Side-chain changes in a nanobody against a Rotaria PB1 domain

The target is a PB1 domain-containing protein from the rotifer Rotaria, and the sequence used may be just one domain of it.

Target sequence: MVLFDLMMLSLLEVKSKFGAEFRRFELDRKNPIKFDDFHKLIEDLHGLQNIAFHITYLDKDGELLSINNDTIIEHMLRVYSGLLRIFVQRKGKEIVCQLDRETD

The site consists mainly of β-strands, with adjoining loops. It mixes basic residues (Lys15, Lys17, Arg24, Arg85) with hydrophobic ones (Phe22, Leu58, Leu64, Phe87). The binder is a nanobody, numbered sequentially rather than by an antibody scheme.

Starting nanobody: QVKLQQSGGGLVQPGGSLRLSCAASESISGLNLMGWYRQAPGNQRELVATIVNRGSTNYADSVKGRFTISRDNAKNTVYLQMNNLEPGDTAVYYCNLLLIQRSDDDNDYWGQGTQVTVSS

A model of the two together, with the target as the first chain:
Amino acid sequence: MVLFDLMMLSLLEVKSKFGAEFRRFELDRKNPIKFDDFHKLIEDLHGLQNIAFHITYLDKDGELLSINNDTIIEHMLRVYSGLLRIFVQRKGKEIVCQLDRETD
Amino acid sequence: QVKLQQSGGGLVQPGGSLRLSCAASESISGLNLMGWYRQAPGNQRELVATIVNRGSTNYADSVKGRFTISRDNAKNTVYLQMNNLEPGDTAVYYCNLLLIQRSDDDNDYWGQGTQVTVSS
């Protein structure tokens, strides 16, 4: 089916690891997600509200590279055709708390 | 079924050093990541350090400059050298092995944990 084949070509499958937790999702190659929306998606997937975290991906050469801007997202959507593996890591010191914002 | 044999750990004074080891029960081929996570009571398990079998490393911000991950691929073993230990490093440390499969069906293995306690 031609329509079904075009749908499969438009999607990038992603597997996200946070500790022992895995989540799978798909990204639209034709409508690239912005980094801020991507970050929010990962936050929701792993329940990381009010937790600073950093995201890496495993490139085709086995290197761990940061995902921290729109340009990297556009690159990975353009060059990866199979499963993209990302790793989510809690940052050490900075936890944003809703209550702290209210007490300013 | 790969098994992970952890060793090392224990009680140490602040400023002290420990070395953790984790050996896989089988020879590991292909792209893989080994590493260390830790969990203190009441907290989620969090990454400490990972190393790809080709040598690329990643560290938690809280341990950079104090901890060093390394591996001996011939022995299928990963090591964590922990220097200048602080009470905040107290946790159960878990070894992890992630096998990257060509078929997208990765295998994720965990050791049983090793207690590290930093106190005077």

All structures and outcomes here are computer predictions, not measurements. Each step makes substitutions in the reference, the best design so far, and is compared with it. Substitutions are always in the binder.

Step 1. Leu31Asp/Asn96Trp is predicted to destabilize the complex severely. In the reference, CDR1's Leu31 rests against the target's Leu58 and Gly62, while CDR3's Asn96 only grazes the target's Lys17. The variant has no reliable pose. A charge on a nonpolar patch or an oversized indole could each be responsible.

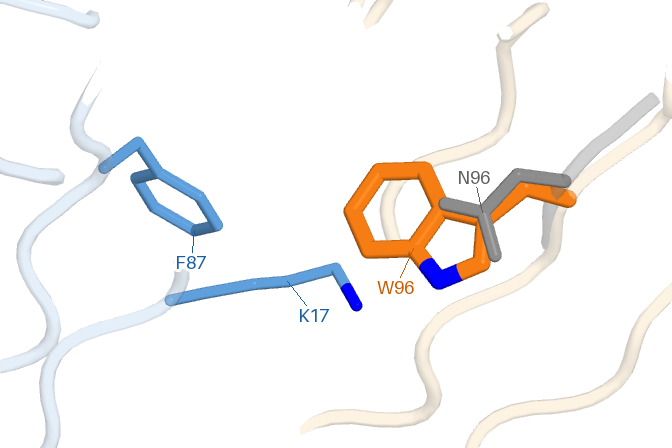
Asn96Trp near the target's Lys17 and Phe87, with the old side chain gray, the new one orange and target residues blue. Each close-up shows one of several predicted models, with close polar atoms joined by dashes; only those that persist from model to model count as bonds in the text.

Step 2. Asn53Ser, in CDR2, is predicted to be tolerated, with no gain. Neither side chain makes lasting contact with the target, so there is probably little at stake. The starting design remains the reference.

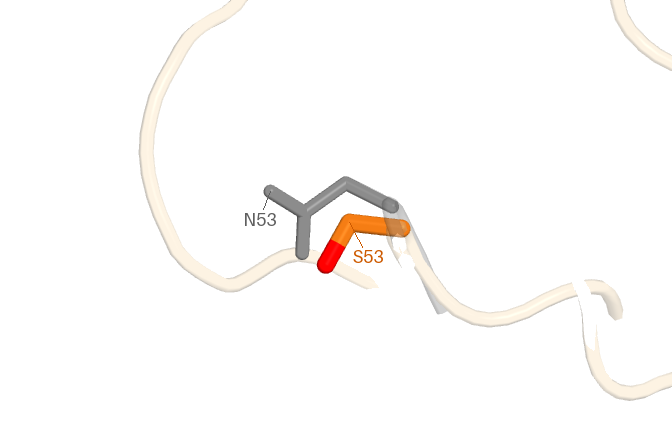
Asn53Ser, with no target residue near enough to draw.

Step 3. Asn58His/Asp108Ile comes out far behind in the prediction. CDR2's Asn58 had hydrogen-bonded to the target's Gln89, and CDR3's Asp108 had formed a salt bridge with Lys17 while lying against Phe22. The variant cannot be placed confidently. Isoleucine cannot pair with lysine, a plausible cause, though the histidine may contribute.

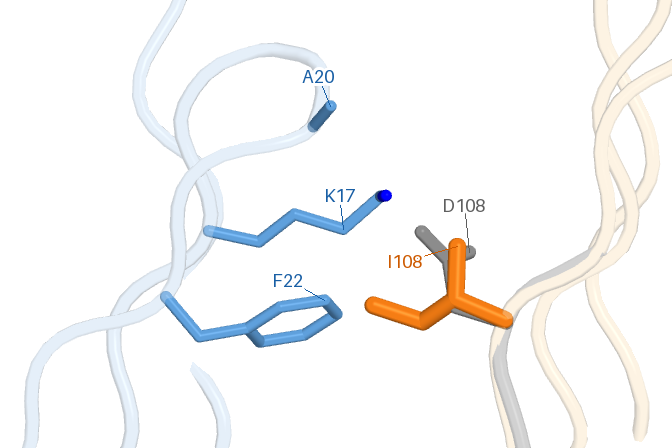
Asp108Ile, laid onto the earlier design's pose, with the target's Lys17, Ala20 and Phe22.

Step 4. Val52Thr/Thr57Ile, both in CDR2, is predicted to stabilize the complex and becomes the reference. Threonine is shaped much like valine and keeps its contact with the target's Leu64, but it also meets Gly62 and hydrogen-bonds to its backbone. Binder Ser56 gains contacts with the target's Glu63 and Leu64 backbone, and binder Asp61 bonds to the target's His54. Position 57 has no steady contact before or after, making Thr52 the likelier contributor, although the pair is not separated.

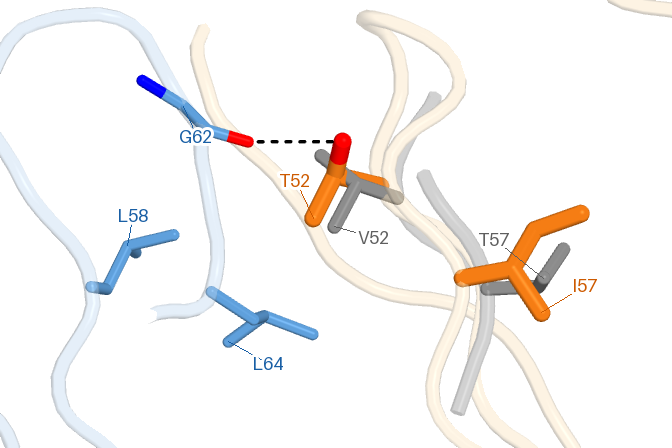
Val52Thr/Thr57Ile with the target's Leu58, Gly62 and Leu64.

Step 5. Gln101Ser/Asp108Glu, in CDR3, leaves the prediction about level and is not kept. Position 101 bonds to the target's Arg85 through its own backbone, which serine does equally well. Glu108 preserves the Lys17 salt bridge and the Phe22 contact. Framework Trp110 loses touch with the target's Gly19, at no evident cost.

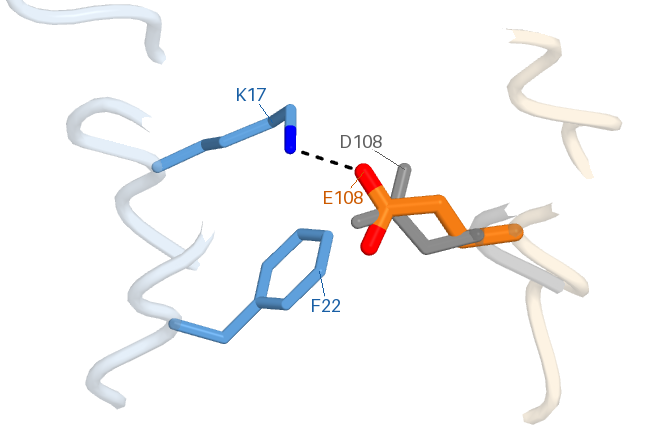
Asp108Glu with the target's Lys17 and Phe22.

Step 6. Leu33Thr/Ile100Phe is predicted to be damaging. CDR1's Leu33 had nestled among the target's Leu58, Leu64 and Phe87, and the shorter, more polar threonine holds none of them. In CDR3, Phe100 retains isoleucine's contacts with the target's Leu58 and Arg85 and adds Phe87. The lost packing may outweigh that addition, or the ring may itself fit poorly.

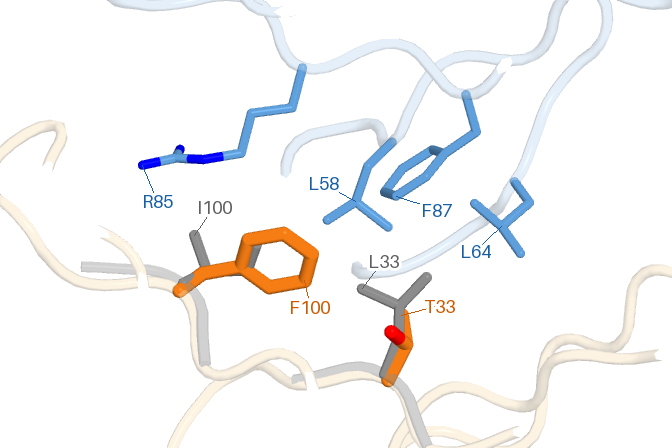
Leu33Thr/Ile100Phe with the target's Leu58, Leu64, Arg85 and Phe87.

Step 7. Asp104Glu/Asp108Glu makes no appreciable difference to the prediction and is set aside. At CDR3 position 104, glutamate keeps a backbone hydrogen bond to the target's Arg24 but loses the Arg24 salt bridge and the backbone bond to Lys15. Both acids sit near the like-charged Glu13, which may offset the value of that bridge. Glu108 still pairs with Lys17, and binder Trp110 again leaves Gly19.

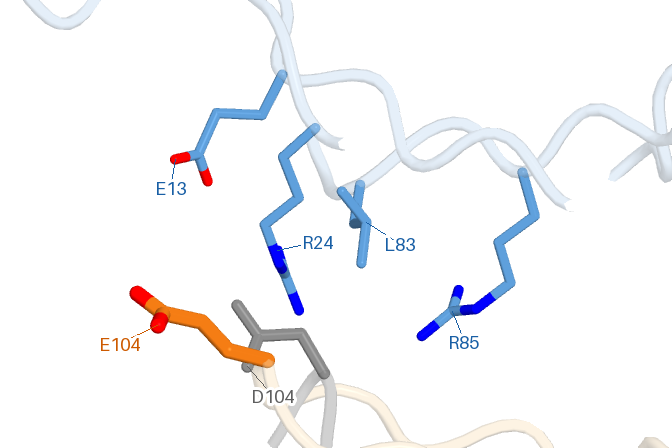
Asp104Glu with the target's Glu13, Arg24, Leu83 and Arg85.

Step 8. Leu31Ile/Gln101Ser comes out behind in the prediction. Leu31 had pressed against the target's Leu58, whereas isoleucine, branching closer to the backbone, only brushes it and Gly62. CDR2 also loses Thr52's bond to Gly62 and Ser56's contacts with Glu63 and Leu64. Ser101 keeps its backbone bond to Arg85 and was accommodated in step 5, so suspicion falls on Ile31.

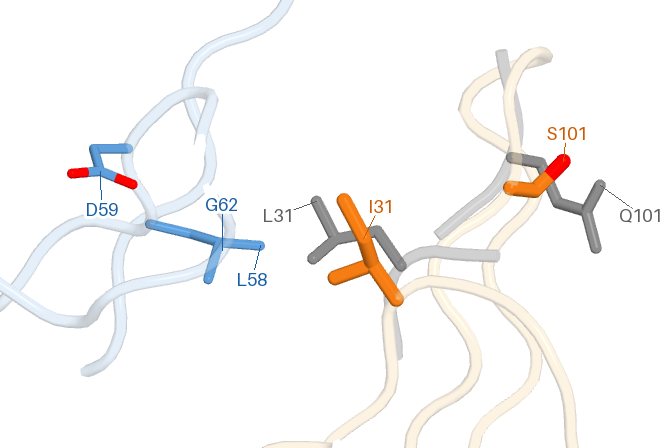
Leu31Ile/Gln101Ser with the target's Leu58, Asp59 and Gly62.

Step 9. Ile28Leu/Arg54Val is predicted to be advantageous and is carried forward as the new reference. CDR2's Arg54 had scarcely reached the target's Asp61 and Gly62. The compact valine settles onto Gly62, as does binder Leu31. Glycine leaves its backbone exposed, which plausibly suits a small nonpolar neighbor. CDR1 position 28 has no steady contact either way, though an indirect contribution remains possible.

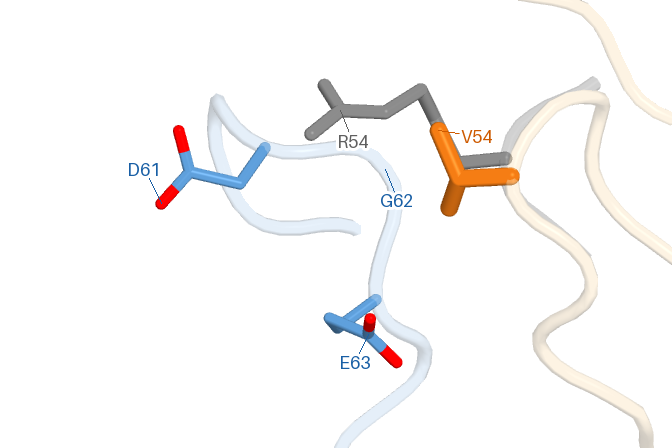
Arg54Val with the target's Asp61, Gly62 and Glu63.

Step 10. Asp108Asn alone is predicted to destabilize the complex greatly, leaving no trustworthy pose. Asparagine is nearly the same size as aspartate but has no charge to offer the target's Lys17. Since glutamate is tolerated here, the salt bridge appears to matter much more than exact side-chain length.

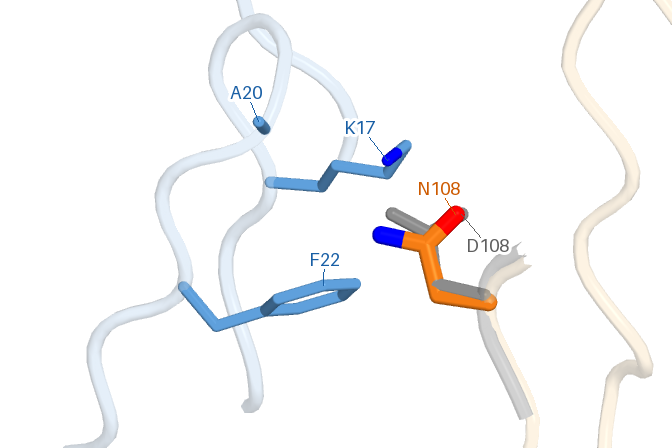
Asp108Asn, laid onto the earlier design's pose, with the target's Lys17, Ala20 and Phe22.

Step 11. With Val54His, the design falls behind in the prediction. Histidine maintains valine's contact with the target's Gly62 and adds a hydrogen bond to the backbone of the target's Asp61, so the contacts do not explain the loss. Perhaps a larger polar group pays more for shedding water than the bond returns.

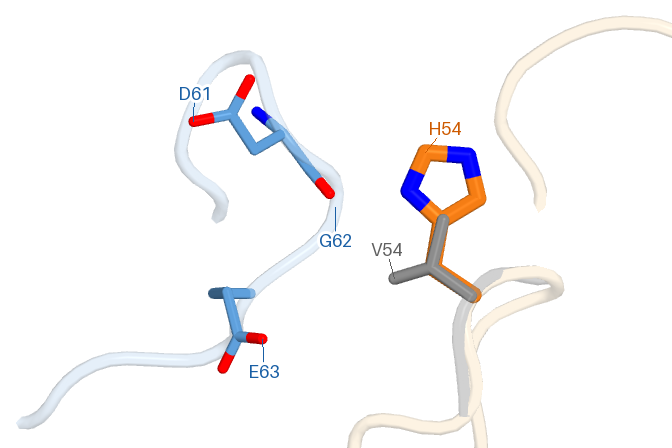
Val54His with the target's Asp61, Gly62 and Glu63.

Step 12. Thr52Ala is predicted to be highly damaging. Alanine lacks the hydroxyl that bonded to the target's Gly62 backbone and the bulk that met Leu64, and it barely reaches Gly62. Binder Leu33 also comes away from the target's Leu58 and Leu64. Thr52 therefore seems to support neighboring packing as well as its own.

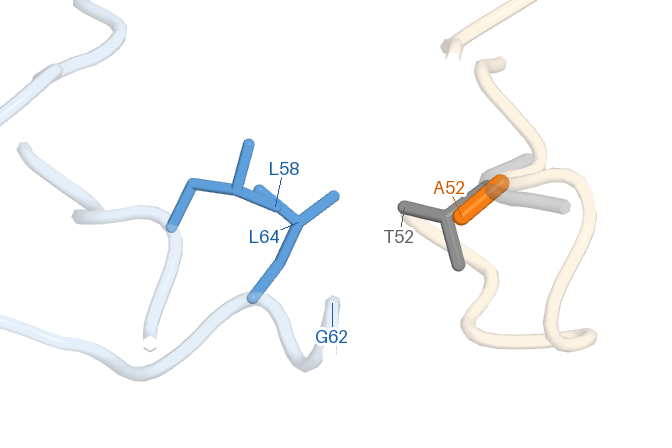
Thr52Ala with the target's Leu58, Gly62 and Leu64.

Step 13. Asp104Tyr is predicted to be tolerated but brings no advantage. The salt bridge and packing with the target's Arg24 disappear, while the backbone bonds to Lys15 and Arg24 survive. Tyrosine lies against Gly82 and Leu83 and bonds to the Leu83 backbone, and binder Ser103 loses its backbone bond to Arg85. Gains and losses may roughly cancel.

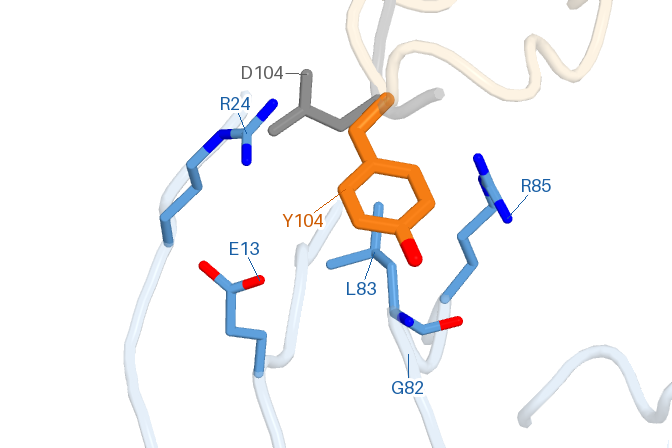
Asp104Tyr with the target's Glu13, Arg24, Gly82, Leu83 and Arg85.

Step 14. Asp104Lys/Asp108Gln trails far behind in the prediction, with no dependable pose. The pair removes the acids that met the target's Arg24 and Lys17 and brings a positive charge to a basic surface. Given step 10, neutralizing position 108 could suffice, so lysine's own effect is unknown.

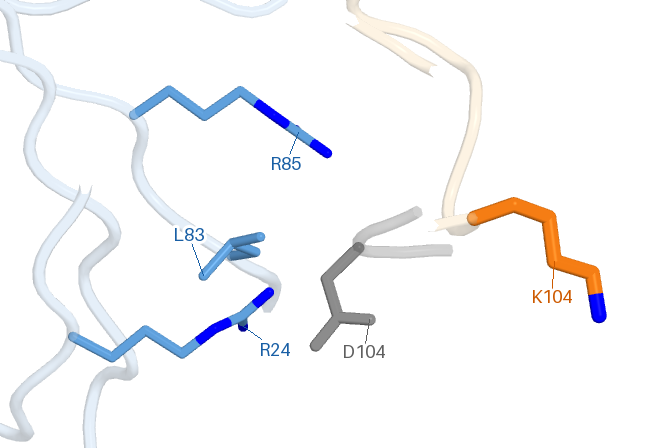
Asp104Lys, laid onto the earlier design's pose, with the target's Arg24, Leu83 and Arg85.

Step 15. Asp104Gln leaves the predicted stability essentially unchanged. Glutamine keeps the backbone bond to the target's Arg24 and touches Leu83, but gives up the Arg24 salt bridge and the Lys15 bond. Binder Ser103 again releases Arg85. Charge looks dispensable at 104, and the step 9 design remains the reference.

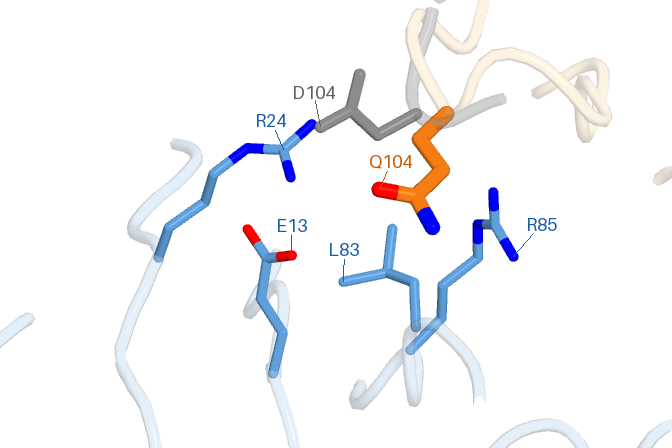
Asp104Gln with the target's Glu13, Arg24, Leu83 and Arg85.

Step 16. Asn58Leu comes out ahead in the prediction and becomes the reference. This CDR2 position trades a hydrogen bond to the target's Gln89 for packing against Gln89 and Thr56. Water competes for exposed hydrogen bonds, so covering the nonpolar parts of these side chains may be worth more. The gain comes despite binder Leu33 losing contact with the target's own Leu58.

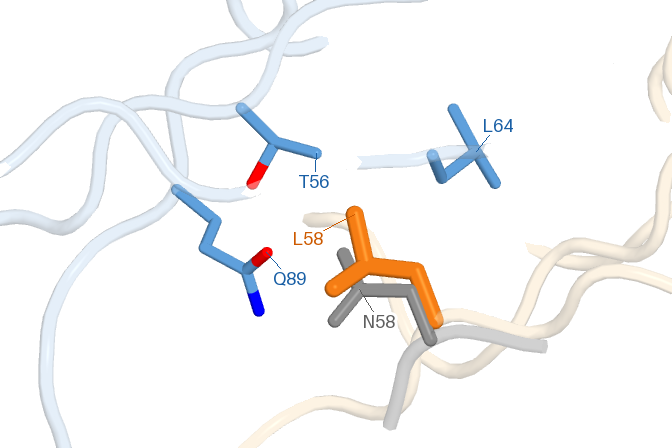
Asn58Leu with the target's Thr56, Leu64 and Gln89.

Step 17. Leu33Tyr/Asp106His is predicted to destabilize the complex sharply. Tyr33 keeps the target's Phe87 but loses Leu64. CDR3's Asp106 had formed salt bridges with Lys15 and Arg85, whereas histidine finds no steady partner. Also lost are the binder-to-target contacts of Glu46 with Arg90, Leu58 with Thr56, and Asp104 with Lys15. Either substitution could drive this widespread loosening.

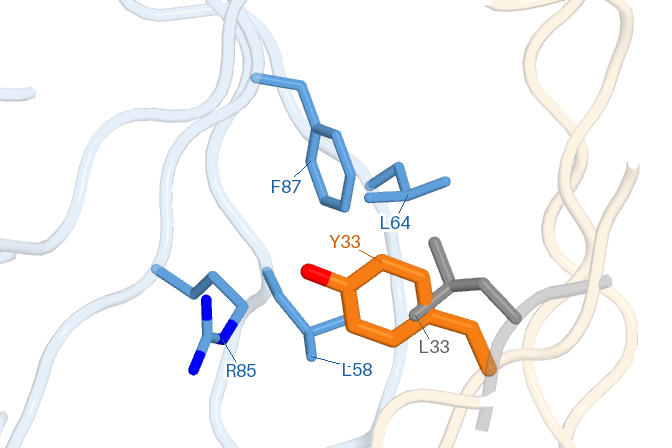
Leu33Tyr with the target's Leu58, Leu64, Arg85 and Phe87.

Step 18. Asp108Glu by itself is neutral in the prediction and is not adopted. The longer acid still pairs with the target's Lys17 and lies against Phe22, consistent with charge being the requirement. Nearby, binder Asp105 takes over the Arg24 salt bridge from Asp104, which also loses its Arg24 packing and its backbone bond to Lys15.

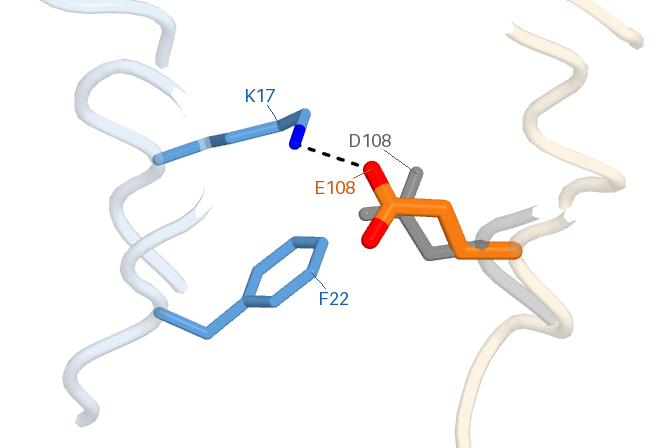
Asp108Glu with the target's Lys17 and Phe22.

The best design overall is that of step 16, carrying Ile28Leu/Val52Thr/Arg54Val/Thr57Ile/Asn58Leu. It comes out far ahead of the start in the prediction, with a confidently modelled interface.

Final nanobody: QVKLQQSGGGLVQPGGSLRLSCAASESLSGLNLMGWYRQAPGNQRELVATITNVGSILYADSVKGRFTISRDNAKNTVYLQMNNLEPGDTAVYYCNLLLIQRSDDDNDYWGQGTQVTVSS

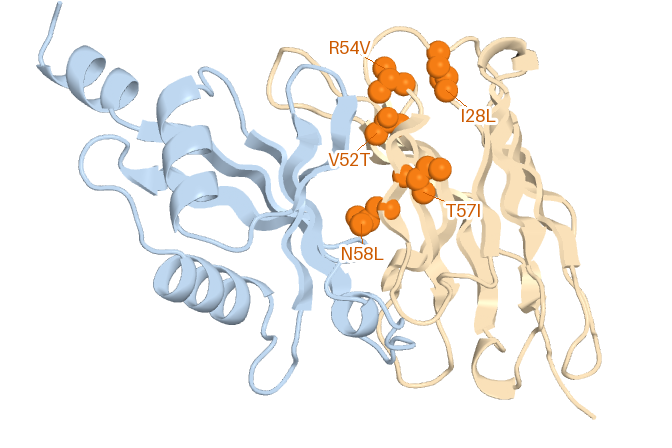
The whole final complex, with the target pale blue, the binder pale orange and side chains that differ from the start as orange spheres.

Against this target, the predictions favor acids facing the basic patch and close-fitting, modestly sized side chains across the hydrophobic one. The clearest needs are aspartate or glutamate at binder position 108, opposite the target's Lys17, and threonine at 52, bonding to the Gly62 backbone while touching Leu64. Valine is favored at binder position 54, against Gly62, and leucine at 58, against Thr56 and Gln89. The binder's Leu31, Leu33 and Ile100, on the target's hydrophobic patch, and Asp106, between Lys15 and Arg85, also look worth keeping, although they are changed only in pairs. Binder positions 101 and 104 appear more permissive, probably because their backbones do much of the work.

The predictions argue against neutralizing binder position 108, shrinking 52 to alanine or placing histidine at 54. More tentatively, they discourage charge or β-branching at 31 and threonine or tyrosine at 33.